The target is the Toprim domain of a probable DNA topoisomerase 2 from Dictyostelium discoideum.

Target sequence: CTLILTEGDSAKSLATAGISVVGKDHYGAFPLKGKLLNVRDQSTKVINNDEINNIVTILGLKYGKVYETLSDLRYGHLMIMTDQDHDGSHIKGLIINMVHHFWPTLLRMPGFLV

Starting minibinder sequence: SSPSMTKKEIIEYLEDLKKKAEKDDFEKGVELIKRALDYLKNNDLTNKQANFLMKLVEMELERLKEEFEKKKKQ

Computed backbone of the complex, before any changes:
């Protein structure tokens, strides 16, 4: 399955429309809230952030686990869609850095980050 | 990342993919592409938005194509 993370009303609306086009059987959307902007460069803040923990739970990830295949994940593909390039780049970077910090092998797997 | 396409280029690309899918009798692919083209032609999307939709459609087309090829081998 593919998880679409959206930031902003336009990104959320497009993801909803896109799921209507491709069908909902293998695609889900999760809207991000502004709380992610308060998480910078610290593992302790990332682990304690409710929105980060929701993303981790939705993906089926476990802290401290090394992943060697995407087949064990609830969502084997992650897409990040944002309304604006500058603000969206920050949020996209935060999510990528979080995944790189805790599960670096996932970013090296083809197809995980779309 | 790959260079982005304009909305017009994306529509042309999907029209060509539809013709190939019709030639191969890939019915689910044709239906998906038809829905995508209908949305693109009837809605005002920026090029960025159109490229995102195209990437989502390509991902689903690949999944459907794998199913289609497996059924042909059975």
């Amino acid at each position: 399955c593919t998880l679409i993370l959206t930031e902003g009303d336009s990104a959320k609306s497009l993801a909803t429309a896109g799921i209507s086009v491709v069908g909902k059987d293998h695609y889900g959307a999760f809207p991000l809230k502004g709380k992610l902007l308060n998480v910078r460069d610290q593992s302790t803040k990332v682990i304690n952030n409710d929105e980060i923990n929701n993303i981790v739970t939705i993906l089926g990830l476990k802290y401290g686990k090394v992943y060697e295949t995407l087949s064990d994940l609830r969502y084997g593909h992650l897409m990040i869609m944002t309304d604006q390039d500058h603000d969206g780049s920050h949020i996209k970077g935060l999510i990528i850095n979080m995944v790189h910090h805790f599960w670096p092998t996932l970013l090296r797997m083809p197809g995980f980050l779309v | 990342s790959s260079p982005s396409m304009t909305k017009k280029e994306i529509i042309e690309y999907l029209e060509d993919l539809k013709k190939k899918a019709e030639k191969d009798d890939f019915e689910k692919g044709v239906e998906l592409i038809k829905r995508a083209l209908d949305y693109l032609k009837n809605n005002d999307l920026t090029n960025k938005q159109a490229n995102f939709l195209m990437k989502l459609v390509e991902m689903e087309l690949e999944r459907l194509k794998e199913e289609f090829e497996k059924k042909k081998k059975q």

All structures and effects on binding described here were predicted by computer, and none was measured.

Round 1 changed the binder's Tyr39 to Trp and Glu60 to Lys. Tyr39, in helix 2, had rested against the target's Ala17 and Val21, while Glu60, in helix 3, had contacted target Val22 and hydrogen-bonded to Tyr27. Predicted affinity decreased sharply. The binder could not be placed reliably on the target, so neither the larger ring nor the reversed charge could be singled out as the cause.

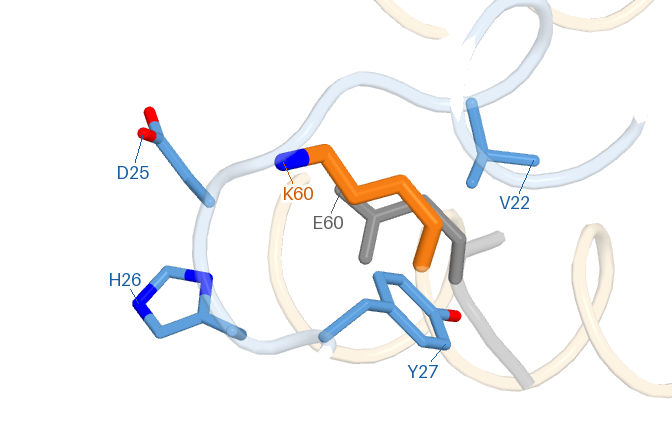
Glu60 to Lys near target Val22, Asp25, His26 and Tyr27, with the old side chain in gray, the new one in orange and target residues in blue. Only one of the repeated predictions is pictured each time, with dashes for its possible hydrogen bonds; the text follows the consensus of the predictions, so the two can differ.

Round 2 combined Ala36 to Arg with Glu60 to Gln. Ala36, in helix 2, had only grazed the target's Val21, and Glu60 had lain against target Val22 and Tyr27. Again there was a large decrease in predicted affinity, and no dependable model of the complex emerged. Arginine may have been too bulky, or the glutamate's charge may have been missed.

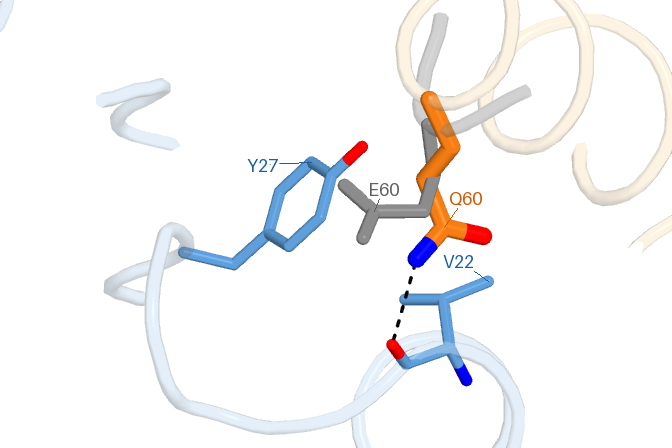
Glu60 to Gln beside target Val22 and Tyr27.

In round 3, Lys48 went to His and Phe52 to Gln, both in binder helix 3. Lys48 had hydrogen-bonded to the backbone of target Thr82, and Phe52 had covered the target's hydrophobic Ile4, Leu14, Met79 and Met81. Predicted affinity increased, and this design became the parent sequence. His48 preserved the bond to Thr82 and added contact with target Gln84. Gln52 still touched Leu14 and Met81 and made its own bond to the Thr82 backbone, while binder Gln49 gained one to target Ser10. Polar groups meeting the target's backbone apparently made up for the lost aromatic ring, although the credit could not be divided between the replacements.

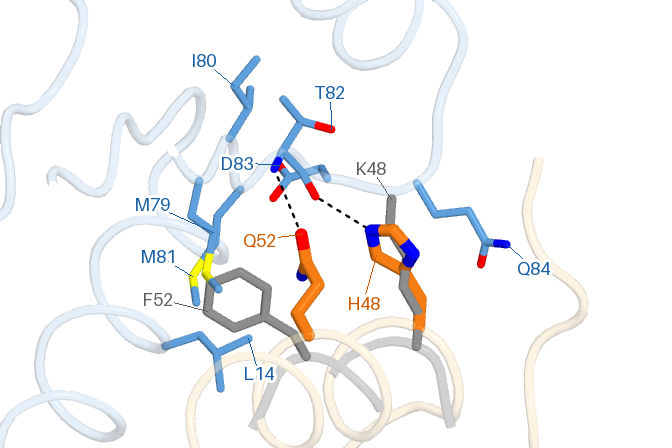
Phe52 to Gln and Lys48 to His, with target Leu14 and the stretch from Met79 to Gln84.

Round 4 changed Leu56 to Asn. This helix 3 leucine had sat among the target's Ile4, Gly18, Val22, Tyr27 and Met79. The replacement brought a steep decrease in predicted affinity. Asn56 retained contact only with Met79, which suggested that a polar amide was a poor substitute for a hydrocarbon side chain fitted to this largely nonpolar pocket.

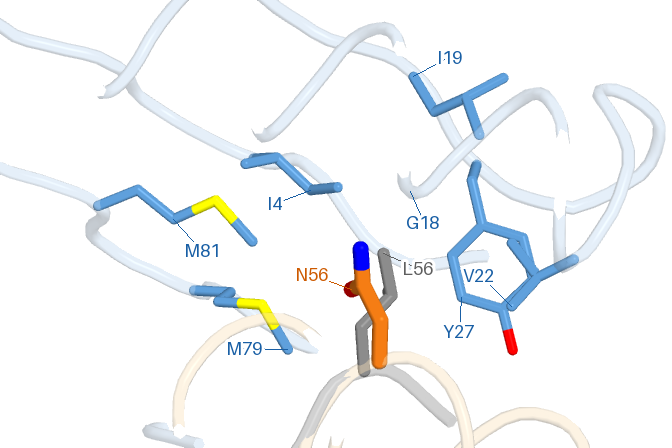
Leu56 to Asn among target Ile4, Gly18, Val22, Tyr27 and Met79.

Round 5 paired Leu32 to Phe with Arg63 to Glu. Leu32, in helix 2, had leaned on target Val21 and Val22, and Arg63, in helix 3, had lain against target His26 and hydrogen-bonded to it. Predicted affinity decreased greatly. Phe32 reached the same valines, but Glu63 found no lasting partner. Binder Lys55 now touched target Met79 and Val114 but came near the like charge of target Lys92, and the binder's Gln49, Leu56 and Met59 each lost an interaction. Losing the hold on His26 plausibly contributed, though the larger ring may also have shifted the fit.

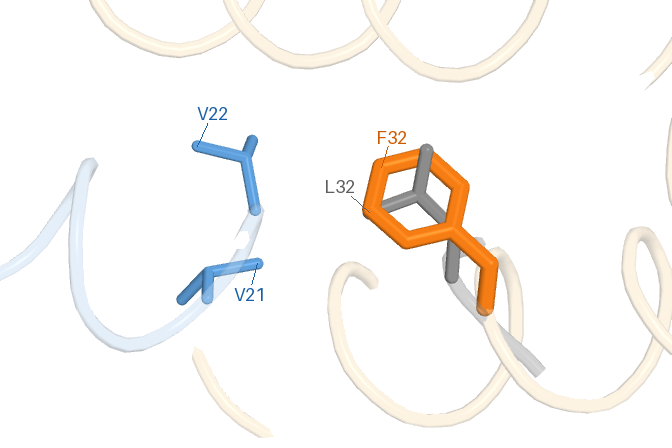
Leu32 to Phe against target Val21 and Val22.

Round 6 changed Arg35 to Ile and Gln52 to Met. Arg35, in helix 2, had hydrogen-bonded to the backbone of target Val21, as Gln52 had to that of target Thr82. The pair caused a large decrease in predicted affinity. Ile35 touched Val21 and Met52 kept the contacts with target Leu14 and Met81, but both backbone bonds were gone. Nonpolar contact seemed unable to replace them, although their separate costs were unknown.

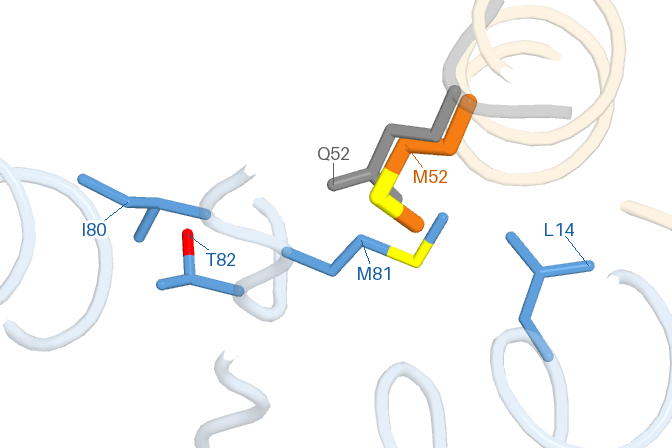
Gln52 to Met beside target Leu14, Ile80, Met81 and Thr82.

In round 7, Tyr39 went to Phe and Arg63 to Ala, replacing the binder residues that met target Ala17 and Val21 and target His26, respectively. Predicted affinity decreased. Phe39 made the same contacts as the tyrosine, whereas the short Ala63 made no steady contact with the target. The missing interaction with His26 was the more visible explanation, but a role for the tyrosine hydroxyl was not excluded.

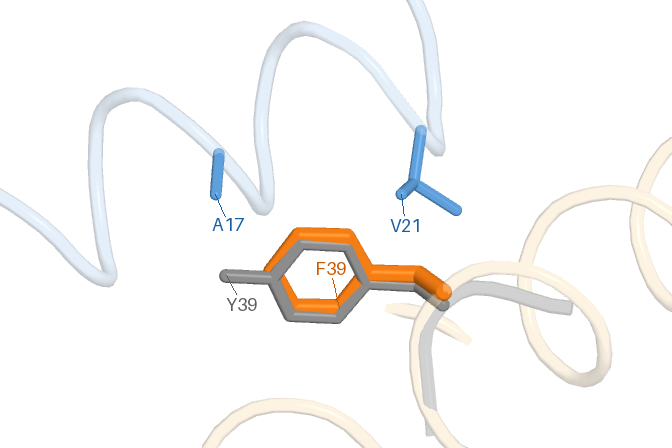
Tyr39 to Phe beside target Ala17 and Val21.

Round 8 joined Arg35 to Gln with Glu60 to Pro. The old side chains had hydrogen-bonded to the target's Val21 backbone and Tyr27, respectively. A pronounced decrease in predicted affinity followed. Gln35 merely brushed target Ser20 and Val21, and Pro60 touched target Val22 and Tyr27 without a hydrogen bond. Contacts also rearranged at the binder's Tyr39, Gln49, Lys55 and Leu56. Besides the loss of the original bonds, proline may have distorted helix 3, since it lacks the backbone NH that a regular helix uses.

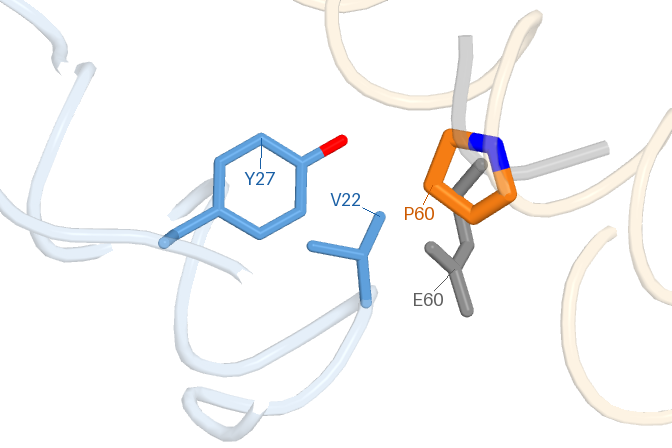
Glu60 to Pro next to target Val22 and Tyr27.

Round 9 changed Arg35 to Phe on its own, at the position bonded to the backbone of target Val21. Predicted affinity decreased substantially. The ring only skimmed Val21 and had no hydrogen-bond donor to offer. Because nothing else was replaced, this pointed to the long, flexible arginine and its polar tip as important to the interface.

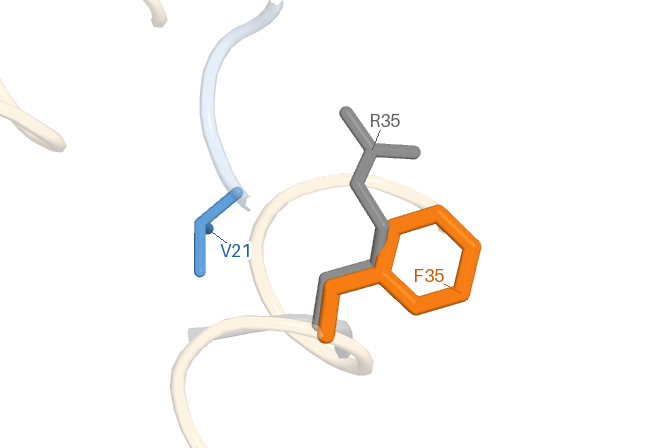
Arg35 to Phe near target Val21.

Round 10 brought together Leu32 to Arg and Arg63 to Ile. Leu32 had covered target Val21 and Val22, and Arg63 had bonded to target His26. Here predicted affinity decreased by a wide margin. Arg32 touched Val22 and bonded to its backbone but left Val21, which binder Arg35 now lay against. Ile63 touched His26 without bonding to it. Binder Gln52 also lost its bond to target Thr82, and binder Met59 its contact with target Tyr27. The new hydrogen bond apparently could not offset these scattered losses.

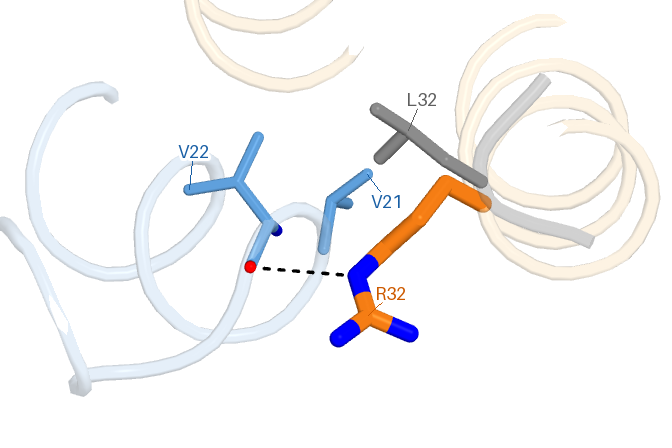
Leu32 to Arg beside target Val21 and Val22.

Round 11 changed Leu56 to Phe and Arg63 to Glu. Leu56 had filled the target pocket between Ile4, Gly18, Val22, Tyr27 and Met79, and Arg63 had held target His26. The decrease in predicted affinity was large. Phe56 reached target Ala15 and Met81 but lost Val22, while Glu63 scarcely met target His26 and His77. Binder Leu53 gained contact with target Val21, and binder Glu60 lost part of its hold on Tyr27. The ring may have displaced the helix, but its effect could not be separated from that of removing Arg63.

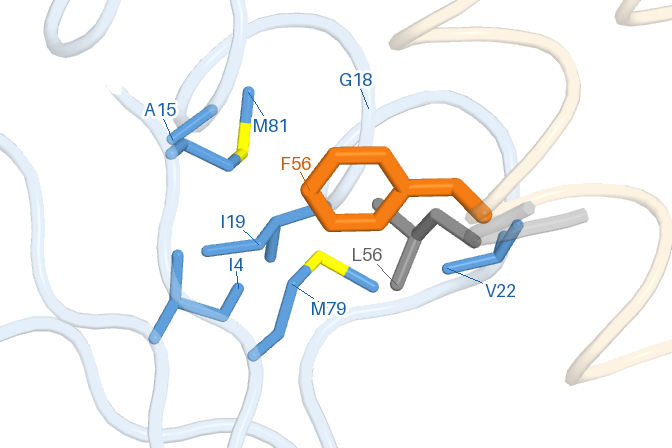
Leu56 to Phe among target Ile4, Ala15, Gly18, Val22, Met79 and Met81.

In round 12, Met59 went to Ser. In the parent sequence, this helix 3 residue had stretched across the target's Thr2, Tyr27, His77 and Val114. Predicted affinity was essentially unchanged, and the parent sequence was kept. Ser59 gave up that broad contact but hydrogen-bonded to Tyr27, while binder Lys55 approached the like-charged target Lys92. The new bond may have roughly balanced the losses, suggesting that this site could accommodate a polar group.

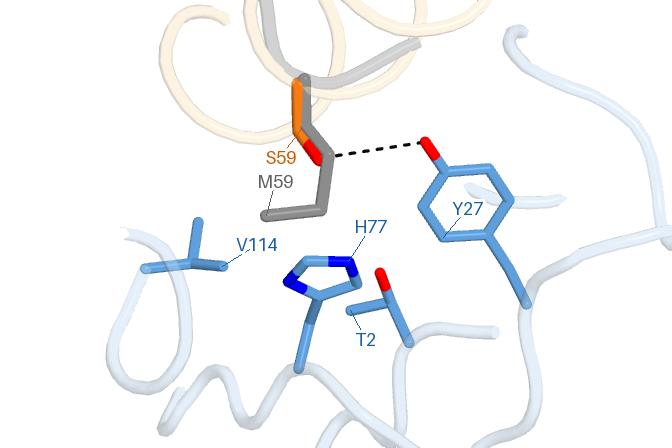
Met59 to Ser, with target Thr2, Tyr27, His77 and Val114.

Round 13 changed only Arg63 to Phe, replacing the side chain that touched and bonded to target His26. Predicted affinity decreased. Phe63 left His26 and made just glancing contact with target Tyr27 and His77. This supported the inference from the earlier paired replacements that the bond to His26 was useful, since every substitute at this position had lacked it.

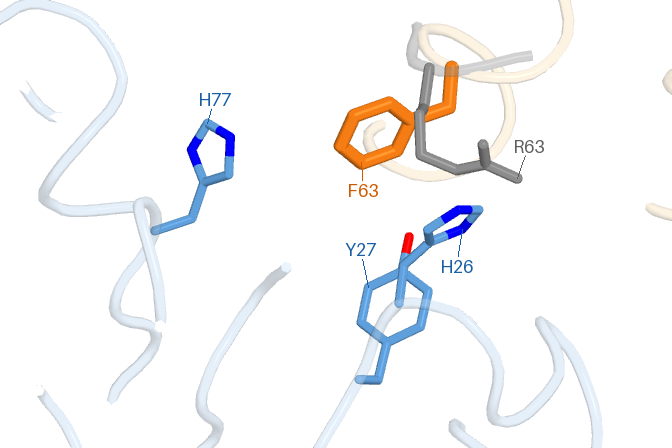
Arg63 to Phe near target His26, Tyr27 and His77.

Round 14 changed Arg35 to Met, again at the binder's link to the backbone of target Val21. The result was a decrease in predicted affinity, though a smaller one than with phenylalanine. Met35 lay against Val21 without a hydrogen bond, and binder Tyr39 lost its contact with that valine. A flexible chain probably fitted better than a ring, yet could not stand in for the arginine's guanidinium group.

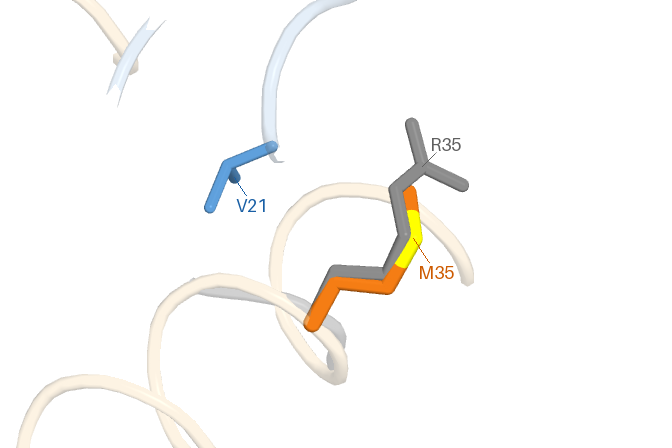
Arg35 to Met beside target Val21.

Round 15 changed Met59 to His, at the position spanning target Thr2, Tyr27, His77 and Val114. Predicted affinity increased, and the design became the new parent sequence. His59 kept all of those contacts and added a hydrogen bond to Thr2. Binder Leu56 gained contact with target Met81, while binder Glu60 lost its backbone bond to Tyr27 but kept its side-chain bond. Histidine seemed to combine the coverage of methionine with the hydrogen bonding that serine had offered.

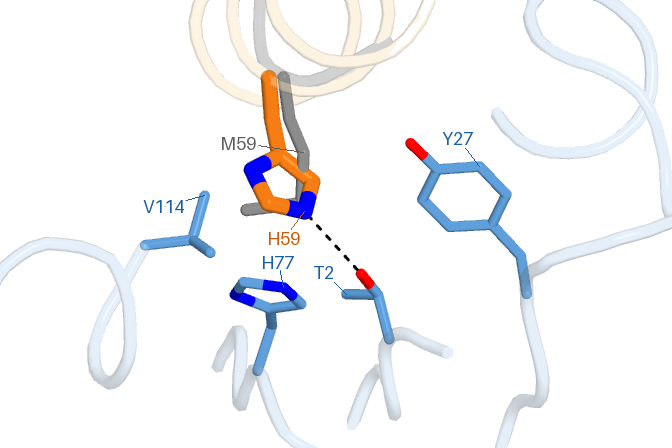
Met59 to His, with target Thr2, Tyr27, His77 and Val114.

In round 16, Glu60 went to Arg. The glutamate had touched target Val22 and Tyr27 and hydrogen-bonded to the tyrosine through its side chain. With this replacement, predicted affinity decreased. Arg60 touched both residues and also target His26, but bonded to Tyr27 only through backbone. Binder Arg63 lost its hold on His26 altogether, possibly because the neighboring arginines crowded or repelled each other.

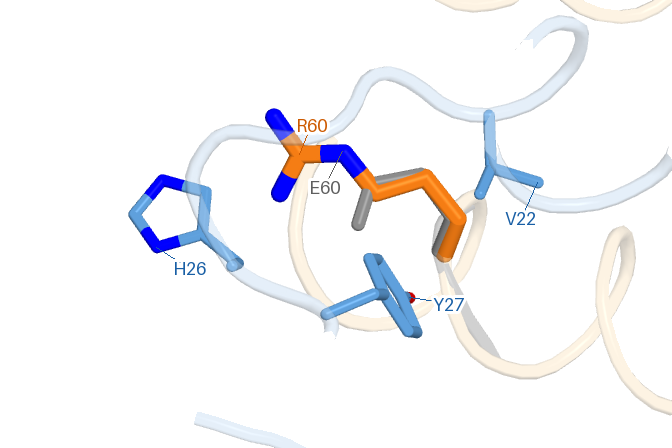
Glu60 to Arg beside target Val22, His26 and Tyr27.

The best design was that of round 15, carrying Lys48 to His, Phe52 to Gln and Met59 to His. Its predicted affinity was far higher than that of the starting binder, and its interface was modelled with confidence.

Final sequence: SSPSMTKKEIIEYLEDLKKKAEKDDFEKGVELIKRALDYLKNNDLTNHQANQLMKLVEHELERLKEEFEKKKKQ

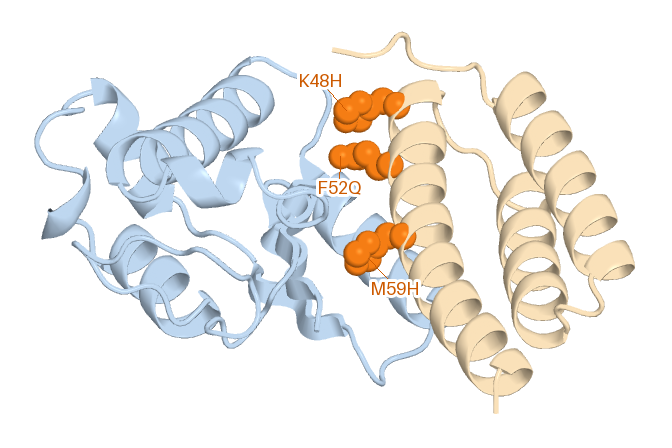
The whole final complex, with the target in pale blue, the binder in pale orange and the side chains that differ from the start as orange spheres.

Overall, the predictions favored a hydrophobic center surrounded by well-placed hydrogen bonds. On binder helix 3, they favored leucine at position 56 for the target pocket around Ile4, Gly18, Val22, Tyr27, Met79 and Met81. Toward one end of that helix, His48 and Gln52 were favored as a pair, both bonding to the target's Thr82 backbone, with binder Gln49 reaching target Ser10. Toward the other, position 59 preferred a side chain both broad and polar, with histidine bonding to target Thr2, while Glu60 served target Tyr27 and Arg63 served target His26. On helix 2, the predictions favored Arg35 for the backbone of target Val21. Leu32 and Tyr39 covered the nearby nonpolar surface, although neither was tested alone.

The predictions argued against a polar amide at position 56, a positive charge at position 60, and giving up the arginine at position 35 or 63. Designs with proline at position 60 or phenylalanine at position 56 also fared poorly, though only in combination with other replacements. Wherever a hydrogen bond to this target was traded for nonpolar contact, predicted affinity decreased.